# Designing a nanobody against a Bdellovibrionales ankyrin repeat domain-containing protein

The surface this nanobody covers is a largely hydrophobic stretch of helices and connecting loops, bordered by a strand and a few charged side chains. It belongs to an ankyrin repeat domain-containing protein from Bdellovibrionales, and the sequence used may be just one domain. All structures and effects on binding described here are computed, not measured.

Target: MLKGFNSDVEFDGRTYHVQTEDWGQRNPFLVSRVFLHGAVLRTLKTSYTDVLPEALAKDKQALHLAMELQHQKILDLLLSGKLVN

Starting nanobody: EVQLVESGGGLVQPGGSLRLSCAASGSISSFLLLAWYRQAPGKGRELVAGILRNGRTYYADSVKGRFTISRDNAKNTLYLQMNSLRPEDTAVYYCAFSVPFSIEGGNNLYWGQGTLVTVSS

This is the structural model for those sequences.
């Protein structure tokens, strides 16, 4: 099981919590959730093969890099005001 | 948006070598995967080689030991050194760069337009 990411981000006077997790090979998605005040605002699912060719979709290092980059991109979108609902 | 332009293709004899380049209009250091694909006439596009952001490389079995992928982040360029070329390596070669995700969904690859490699006596 790959270690996930958790971050808090301040934008426009609000604190958002972002969690990114790997659902594993039986459910091959990298899933991020964006929280505000304890409620989920967004769930963002990326299938392994949306970001990696099939040959790399079982590679733990490749998946962990994909998780990290997805998490960072979501933080960047929050900070730029482009993700909020 | 990044634009990708391949170069270095051409006609080469079996056993020869070519070096392909893929020039990007912006930084390549932020992508998850930088890859070369090829498509022979009448066949689907296949992964040839890839290099992950952390430098780890992958090669299709048909090219292991003959092809080398590399990158130059300062020049925003991806390379494919192709040695000991065979007629079955004849294809259009494409570079493709993977982004981590798209908020709109869909395919997360940027593609070049391709460069033709012909291996023939």
């Amino acid at each position: 099981m790959l270690k996930g990411f958790n971050s808090d981000v301040e934008f426009d006077g609000r604190t958002y919590h972002v969690q990114t997790e790997d659902w594993g090979q039986r459910n091959p998605f990298l899933v991020s959730r964006v929280f505000l005040h304890g409620a989920v605002l967004r769930t963002l699912k990326t299938s392994y093969t949306d970001v990696l060719p099939e040959a790399l979709a079982k590679d733990k290092q490749a998946l962990h890099l994909a998780m990290e980059l997805q998490h960072q991109k979501i933080l960047d979108l929050l900070l730029s005001g482009k993700l909020v609902n | 948006e990044v634009q990708l332009v391949e170069s270095g293709g051409g006609l080469v004899q079996p056993g020869g070598s070519l070096r392909l380049s893929c020039a990007a209009s912006g930084s390549i250091s932020s992508f998850l995967l930088l890859a070369w694909y090829r498509q022979a006439p009448g066949k689907g596009r296949e992964l040839v080689a890839g290099i992950l952001r952390n430098g780890r490389t992958y090669y299709a079995d048909s090219v292991k030991g003959r092809f080398t992928i590399s990158r130059d982040n300062a020049k925003n360029t991806l390379y494919l050194q192709m040695n000991s070329l065979r007629p079955e390596d004849t294809a259009v070669y494409y570079c493709a760069f993977s982004v981590p995700f798209s908020i709109e969904g869909g395919n997360n690859l940027y593609w070049g337009q391709g460069t033709l490699v012909t291996v023939s006596s």

Residues are numbered sequentially along each chain, without an antibody numbering scheme. Every mutation is in the binder. Each round is built on and compared with the reference, the best design so far.

## Round 1

Isoleucine goes in place of Arg53 in CDR2, with serine in place of Pro100 and tyrosine in place of Asn108 in CDR3. Arg53 and Pro100 both lie against target Leu69, and Asn108 against target Val51.

The variant ranks higher and becomes the reference. Ile53 meets target Leu65 and Leu69, Ser100 meets Ala66 and Leu69, and Tyr108 only grazes Asp50. Isoleucine plausibly suits the leucine patch better than a charged arginine, though no mutation is isolated.

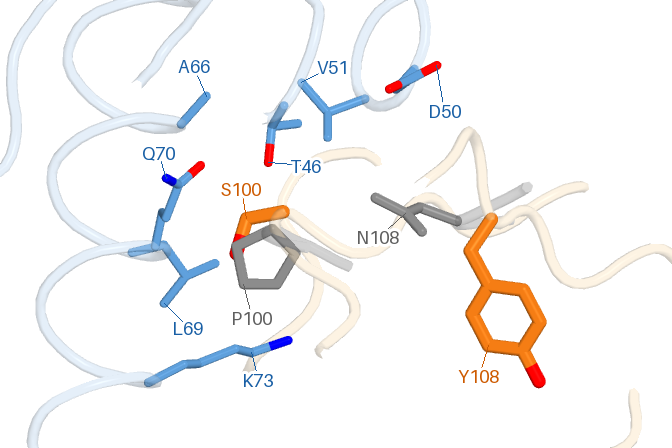
Serine in place of Pro100 and tyrosine in place of Asn108 near target Asp50, Val51, Ala66 and Leu69, with old side chains gray, new ones orange and target residues blue. Each close-up shows one of several predicted models, with close polar atoms joined by dashes; the text follows the consensus of the predictions, so the two can differ.

## Round 2

CDR2 takes phenylalanine in place of Leu52, which touches target Ala62 and Leu65.

The mutation is predicted to be tolerated, without gain, and is not kept. The ring adds target Leu56, but binder Leu33 loses that residue and binder Arg56 loses its hydrogen bond to target Gln61. These shifts may cancel.

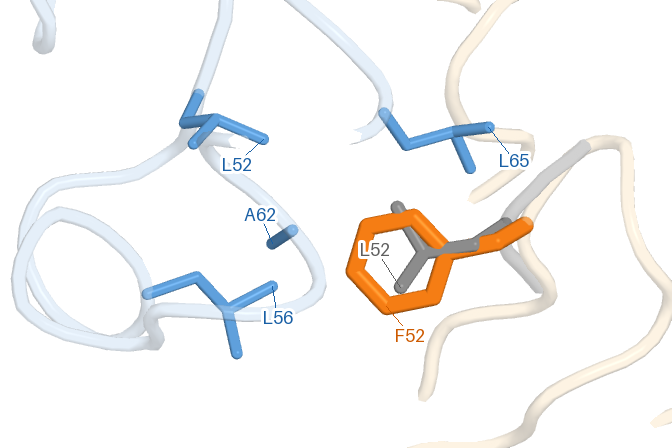
Phenylalanine in place of binder Leu52, with target Leu52, Leu56, Ala62 and Leu65.

## Round 3

Asparagine is tried in place of Tyr58, a CDR2 residue resting on target Leu56.

The ranking holds level and the reference stays. Asn58 still reaches target Leu56, suggesting that this contact needs no aromatic ring.

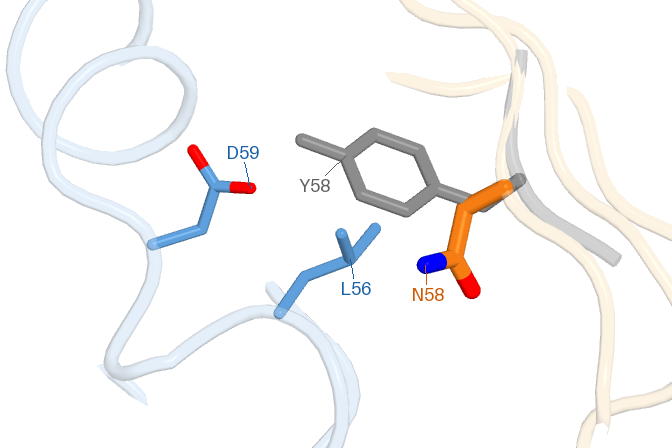
Asparagine in place of Tyr58, with target Leu56 and Asp59.

## Round 4

CDR3 receives arginine in place of Leu109, which has no consistent contact with the target.

This variant is predicted to bind better and is carried forward. Arg109 brushes the target from Thr49 to Pro53. The contacts are light, but a long, positive side chain may suit the exposed backbone carbonyls and Asp50 at this helix end.

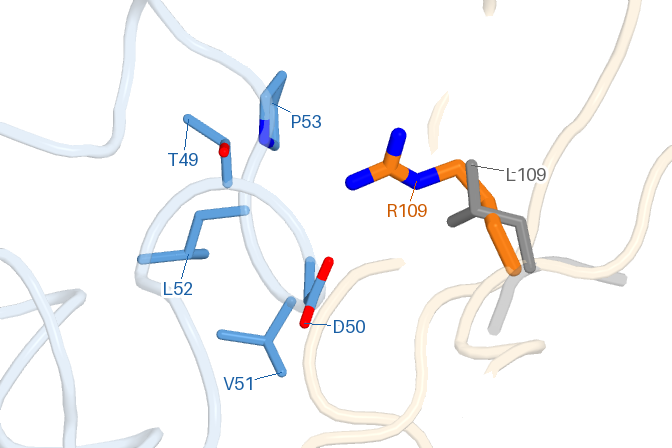
Arginine in place of Leu109, beside target Thr49 through Pro53.

## Round 5

This round puts histidine in place of Leu33 in CDR1, phenylalanine in place of Leu52, threonine in place of Asn54 in CDR2, and methionine in place of Ser100. On the target, Leu33 touches Pro53 and Leu56, binder Leu52 touches Ala62 and Leu65, and Asn54 touches Leu65. Ser100 contacts target Ala66 and Leu69 and hydrogen-bonds to the Gln70 backbone.

The variant ranks far lower and is dropped. It cannot be placed reliably on the target, so its contacts are unknown. Phe52 is tolerated alone, which casts suspicion on the other mutations or their combination.

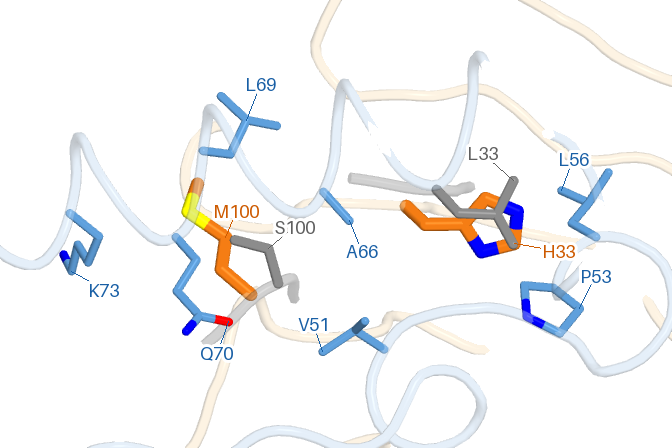
Methionine in place of Ser100 and histidine in place of Leu33, with target Pro53, Leu56, Ala66, Leu69 and Gln70.

## Round 6

Isoleucine goes in place of Tyr108, which in the current reference lies across target Thr46, Asp50 and Val51.

The mutation is predicted to destabilize the complex, so tyrosine stays. Ile108 keeps target Asp50 and Val51 but misses Thr46, which binder Phe101 picks up. Binder Ser100 also loses target Ala66, and Ile103 loses target Leu83. The shorter, branched side chain probably supports CDR3 less well.

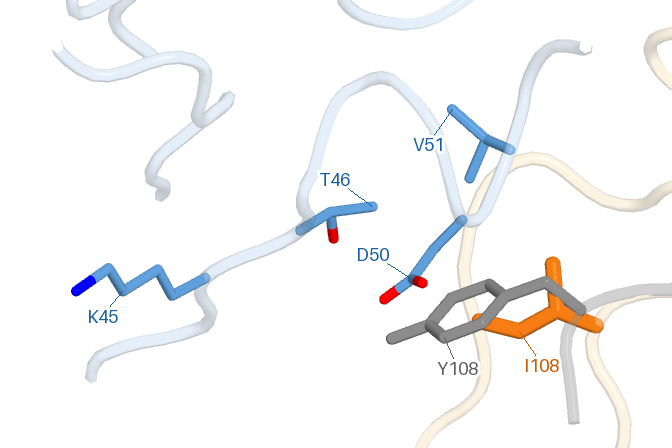
Isoleucine in place of Tyr108, with target Thr46, Asp50 and Val51.

## Round 7

Phenylalanine goes in place of both Leu32 in CDR1 and Leu52 in CDR2, while CDR3 takes threonine in place of Ser98 and leucine in place of Ile103. Leu32 sits among target Val51, Leu52, Leu65, Ala66 and Leu69, and binder Leu52 touches target Ala62 and Leu65. Ser98 grazes target Val51, and Ile103 meets target Leu77 and Leu83.

The set is predicted to be advantageous and becomes the reference. Phe32 keeps the same neighbors, Phe52 meets target Leu52 and Ala62, Thr98 settles against Val51, and Leu103 retains only Leu77. Binder Tyr108 gains a hydrogen bond to target Thr46, and framework Tyr37 and Leu47 reach target Pro53 and Leu56, respectively, while some CDR1 and CDR2 contacts lapse. Fuller hydrophobic packing may explain the gain, but no single mutation can be credited.

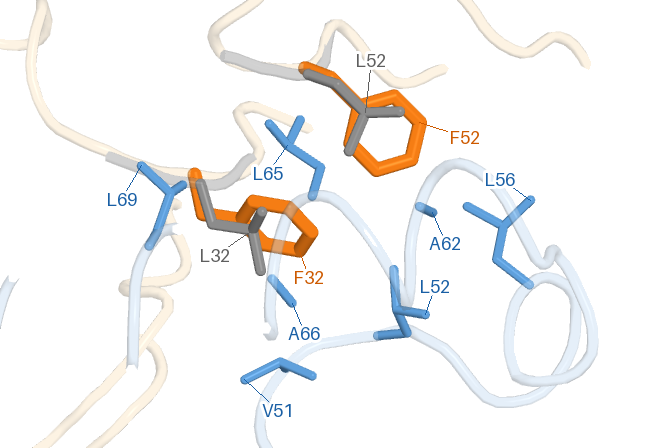
Phenylalanine in place of binder Leu32 and Leu52, with target Val51, Leu52, Ala62, Leu65, Ala66 and Leu69.

## Round 8

Proline returns in place of Ser100, which now touches only target Leu69.

No change in binding is predicted, and serine stays. Pro100 makes the same contact, which suggests that the serine hydroxyl contributes little here.

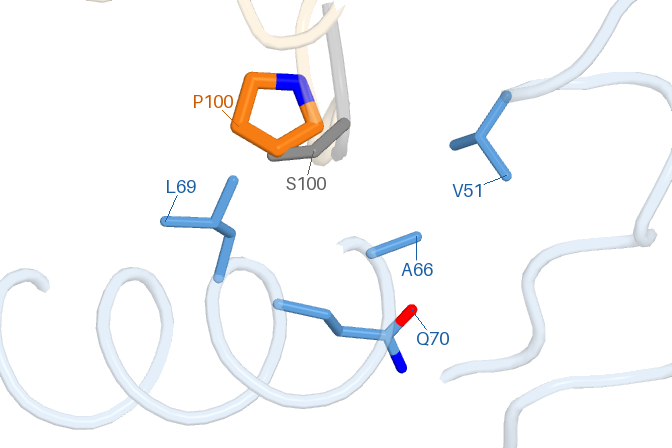
Proline in place of Ser100, with target Ala66, Leu69 and Gln70.

## Round 9

The mutations are tyrosine in place of Leu33, glutamine in place of Arg56 in CDR2, threonine in place of Ser100 and phenylalanine in place of Tyr108. The old residues supply, in order, contact with target Pro53, a salt bridge to Asp59, contact with Leu69, and a hydrogen bond to Thr46 alongside packing against Asp50 and Val51.

The variant is predicted to bind far worse and is discarded. Tyr33 adds target Leu56, Thr100 keeps Leu69, and Gln56 exchanges the salt bridge for a hydrogen bond to Gln61. Phe108 keeps its neighbors but lacks the hydrogen-bonding hydroxyl. The lost polar interactions or crowding at binder position 33 could be responsible.

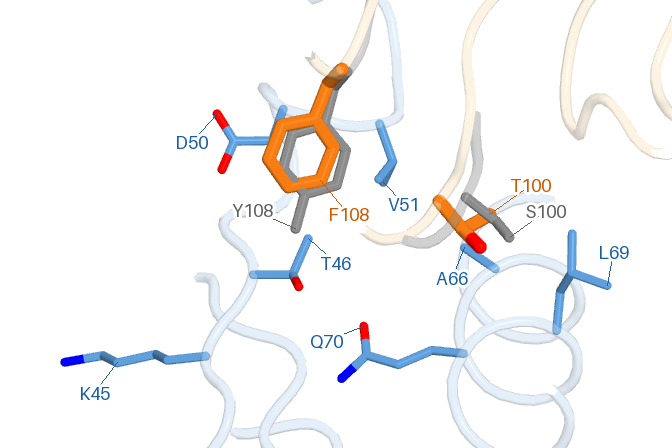
Phenylalanine in place of Tyr108 and threonine in place of Ser100, with target Thr46, Asp50, Val51 and Leu69.

## Round 10

Tyrosine goes in place of both Phe32 and Ser100, and asparagine in place of Tyr58. Phe32 occupies the target patch around Val51 and Leu65, Ser100 touches Leu69, and Tyr58 touches Leu56.

The variant ranks alongside the reference, which stays. Existing contacts persist, Tyr32 adds a hydrogen bond to the target's Ala62 backbone, and Tyr100 extends to Lys73. The cost of burying a hydroxyl may offset the new bond.

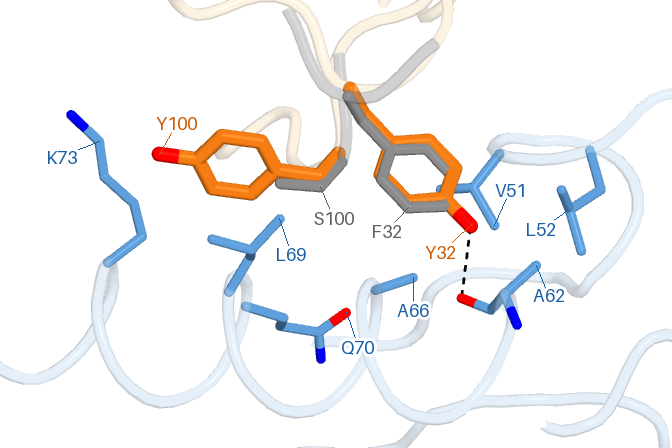
Tyrosine in place of Phe32 and Ser100, with target Val51, Ala62, Leu69 and Lys73.

## Round 11

This round puts valine in place of Tyr58, proline in place of Ser100, serine in place of Glu104 in CDR3, and arginine in place of Tyr108. Tyr58 and Ser100 touch target Leu56 and Leu69, respectively. Glu104 forms a salt bridge with target Arg42, and Tyr108 bonds to Thr46 while covering Asp50 and Val51.

The combination is predicted to be neutral and is not adopted. Val58 and Pro100 preserve their contacts, while Ser104 has no lasting partner. Arg108 gives up target Asp50 and Val51 but keeps the hydrogen bond to Thr46, hinting that reach and a donor group matter there.

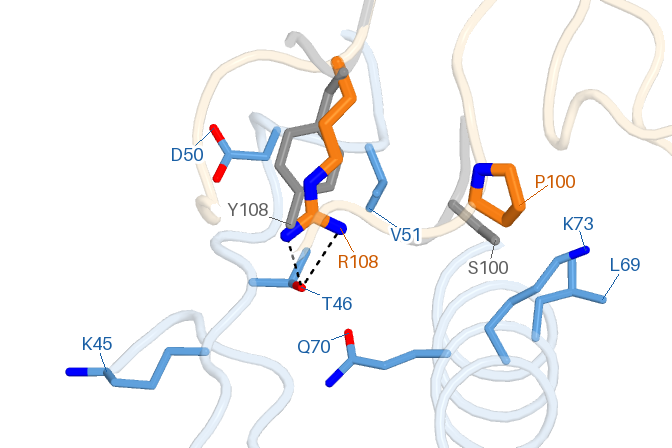
Arginine in place of Tyr108 and proline in place of Ser100, with target Thr46, Asp50, Val51 and Leu69.

## Round 12

The binder takes phenylalanine in place of Leu33, leucine in place of Phe52, tyrosine in place of Asn54 and glutamine in place of Tyr108. The old residues touch, in order, target Pro53; Leu52 and Ala62; Leu65; and Thr46, Asp50 and Val51.

Together the mutations are predicted to be severely damaging, and none is kept. Phe33 adds target Leu56 and Tyr54 keeps Leu65, but binder Leu52 only skims its neighbors. Gln108 retains just target Asp50, and binder Ile53 leaves target Leu65. Looser packing and the missing Thr46 bond are plausible causes.

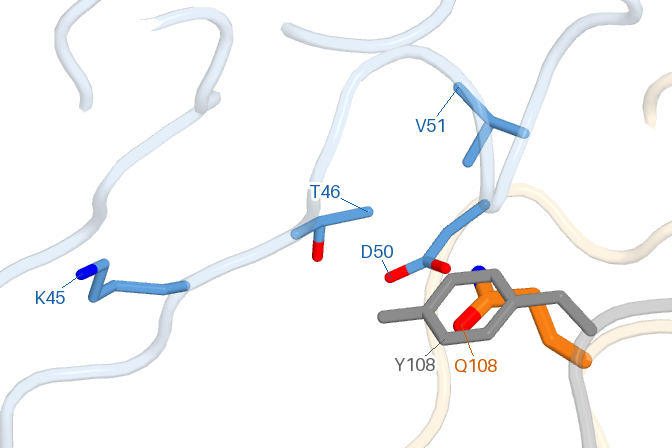
Glutamine in place of Tyr108, with target Thr46, Asp50 and Val51.

## Round 13

Glutamine is tried in place of Glu104, the salt-bridge partner of target Arg42.

The mutation is predicted to be tolerated, and the reference stands. Gln104 makes no persistent contact. As with serine here, losing the bridge costs nothing evident, perhaps because water competes for both charges.

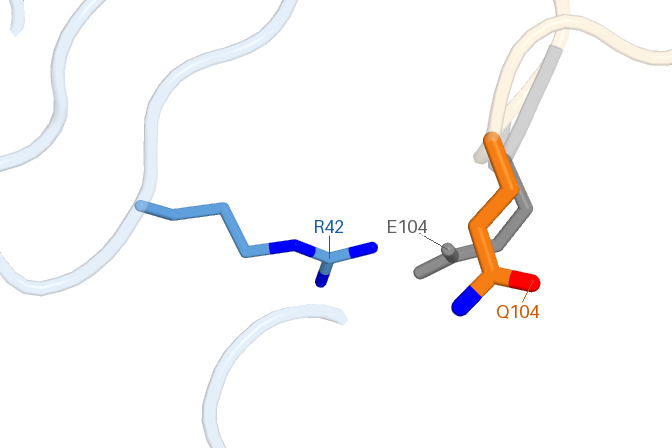
Glutamine in place of Glu104, with target Arg42.

## Round 14

Glutamate goes in place of Phe32, glycine in place of Ser100, tyrosine in place of Phe101 in CDR3, and aspartate in place of Tyr108. Phe32 fills the target's hydrophobic patch, Ser100 touches Leu69, and Tyr108 bonds to Thr46. Phe101 nestles among target Leu44, Gln70, Lys73 and Ile74.

The variant ranks far lower and is set aside, with no dependable binding geometry. Burying Glu32 among nonpolar residues and bringing Asp108 near target Asp50 are both likely costs, though neither is isolated.

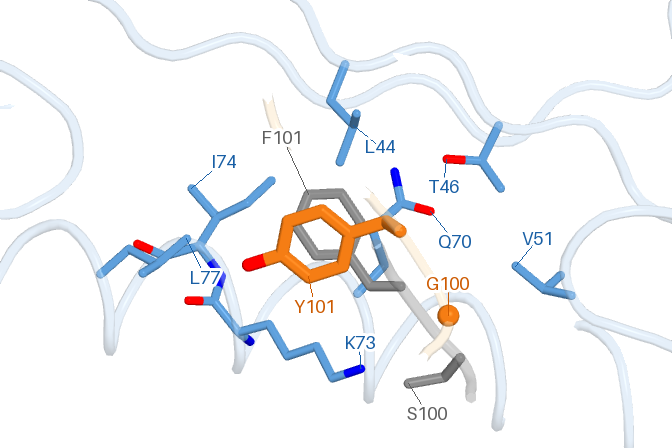
Tyrosine in place of Phe101 and glycine in place of Ser100, with target Leu44, Gln70, Lys73 and Ile74.

## Round 15

Phenylalanine goes in place of Tyr58, next to target Leu56.

The ranking is essentially unchanged, so tyrosine stays. Phe58 keeps the contact, while binder Phe32 gains target Ala62 and binder Tyr37 loses target Pro53. As the asparagine and valine variants also suggest, this position seems permissive.

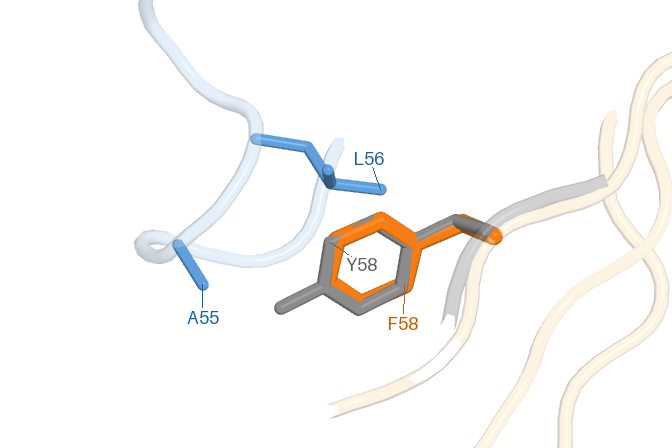
Phenylalanine in place of Tyr58, with target Ala55 and Leu56.

## Round 16

The mutations are proline in place of Leu33, arginine in place of Ile53 and histidine in place of Leu103. The old side chains touch target Pro53, Leu65 and Leu77, respectively.

The set is predicted to destabilize the complex greatly and is dropped. Its placement is too uncertain to read contacts. Proline may distort the end of CDR1, and the other mutations bring polar groups to leucines.

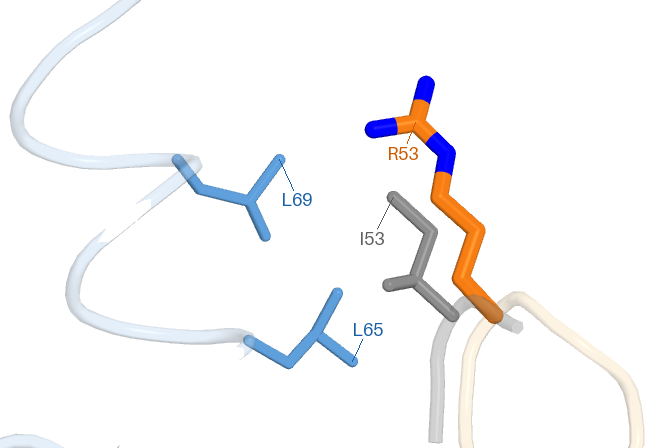
Arginine in place of Ile53, with the variant overlaid on the earlier design's pose beside target Leu65 and Leu69.

## Round 17

Valine goes in place of Leu33, methionine in place of Asn54 and aspartate in place of Tyr108. Leu33 meets target Pro53, Asn54 meets Leu65, and Tyr108 spans Thr46, Asp50 and Val51.

Much weaker binding is predicted, and the reference stays. Again no trustworthy arrangement emerges. Repulsion between Asp108 and target Asp50 is one possibility, and disturbed packing at binder position 33 is another.

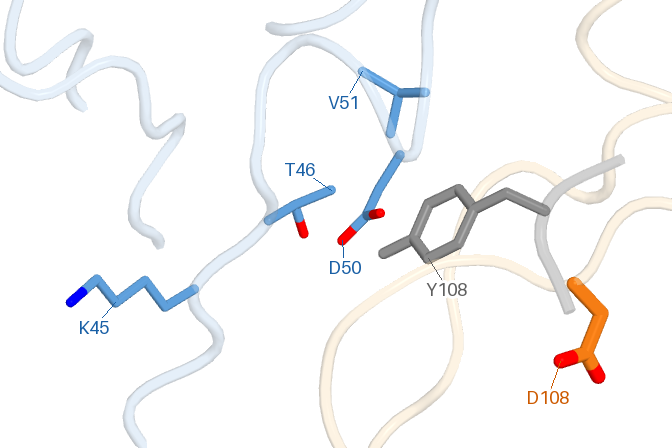
Aspartate in place of Tyr108, with target Thr46, Asp50 and Val51.

## Round 18

CDR3 takes leucine in place of both Thr98 and Ser100, and tryptophan in place of Leu103. The old residues touch target Val51, Leu69 and Leu77, respectively.

The variant ranks lower and is not kept. Leu98 shifts to target Leu52 and Pro53, Leu100 spreads over Val51, Ala66, Leu69 and Gln70, and Trp103 covers Arg42, Leu44, Ile74, Leu77 and Leu83. However, binder Tyr108 loses its bond to target Thr46, and Ile53 loses target Leu65. The added bulk may unseat the loop despite the wider coverage.

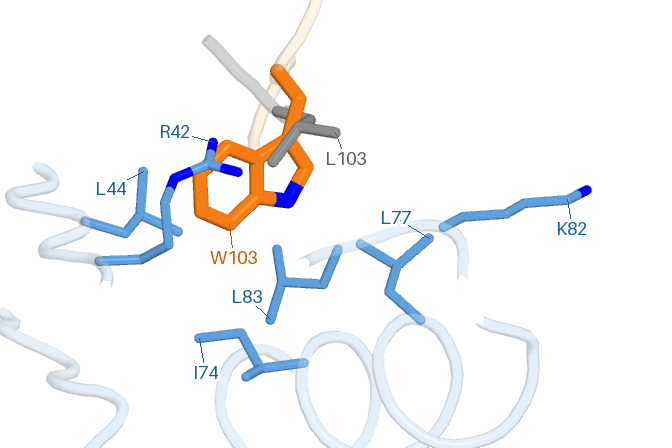
Tryptophan in place of Leu103, with target Arg42, Leu44, Ile74, Leu77 and Leu83.

## What this target wants from a binder

The best design is the reference from round 7, which also carries the mutations of rounds 1 and 4. It ranks far higher than the start, and its interface is modelled with confidence.

Final nanobody: EVQLVESGGGLVQPGGSLRLSCAASGSISSFFLLAWYRQAPGKGRELVAGIFINGRTYYADSVKGRFTISRDNAKNTLYLQMNSLRPEDTAVYYCAFTVSFSLEGGNYRYWGQGTLVTVSS

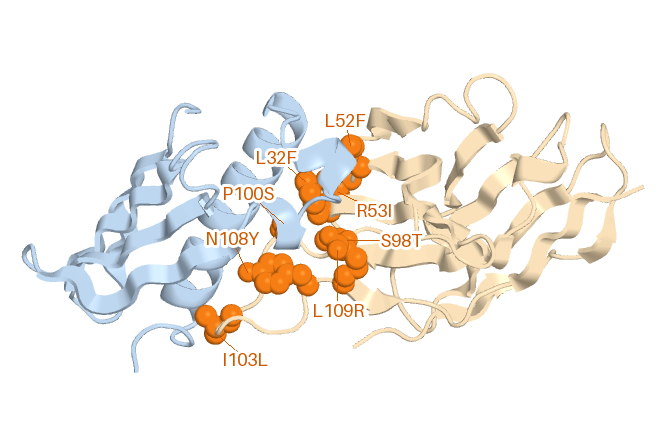
The whole final complex, with the target pale blue, the binder pale orange and side chains that differ from the start as orange spheres.

The predictions favor a hydrophobic center. Binder Phe32 fills the patch formed by target Val51, Leu52, Leu65, Ala66 and Leu69, flanked by binder Phe52, Ile53 and Thr98. Binder Phe101 sits between target Leu44 and the helix bearing Ile74, with binder Leu103 against target Leu77. Binder Leu33 and framework Tyr37 and Leu47 cover target Pro53.

At the rim, the predictions favor long hydrogen-bond donors. Binder position 108 does best with tyrosine reaching target Thr46, and arginine is tolerated in one combination. Binder Arg109, the only gain traced to a single mutation, bonds to the backbone of target Thr49 and Asp50 in the final model. The salt bridge from binder Arg56 to target Asp59 is never removed alone, so keeping it is the cautious choice. Binder positions 58 and 104 appear permissive, and position 100 accepts serine, proline or tyrosine.

The predictions argue against short or acidic side chains at binder position 108, charge in the hydrophobic center, and enlarging several CDR3 residues at once. Every variant that replaces binder Leu33 ranks far lower, though always with other mutations present. Wider contact alone does not earn a better prediction.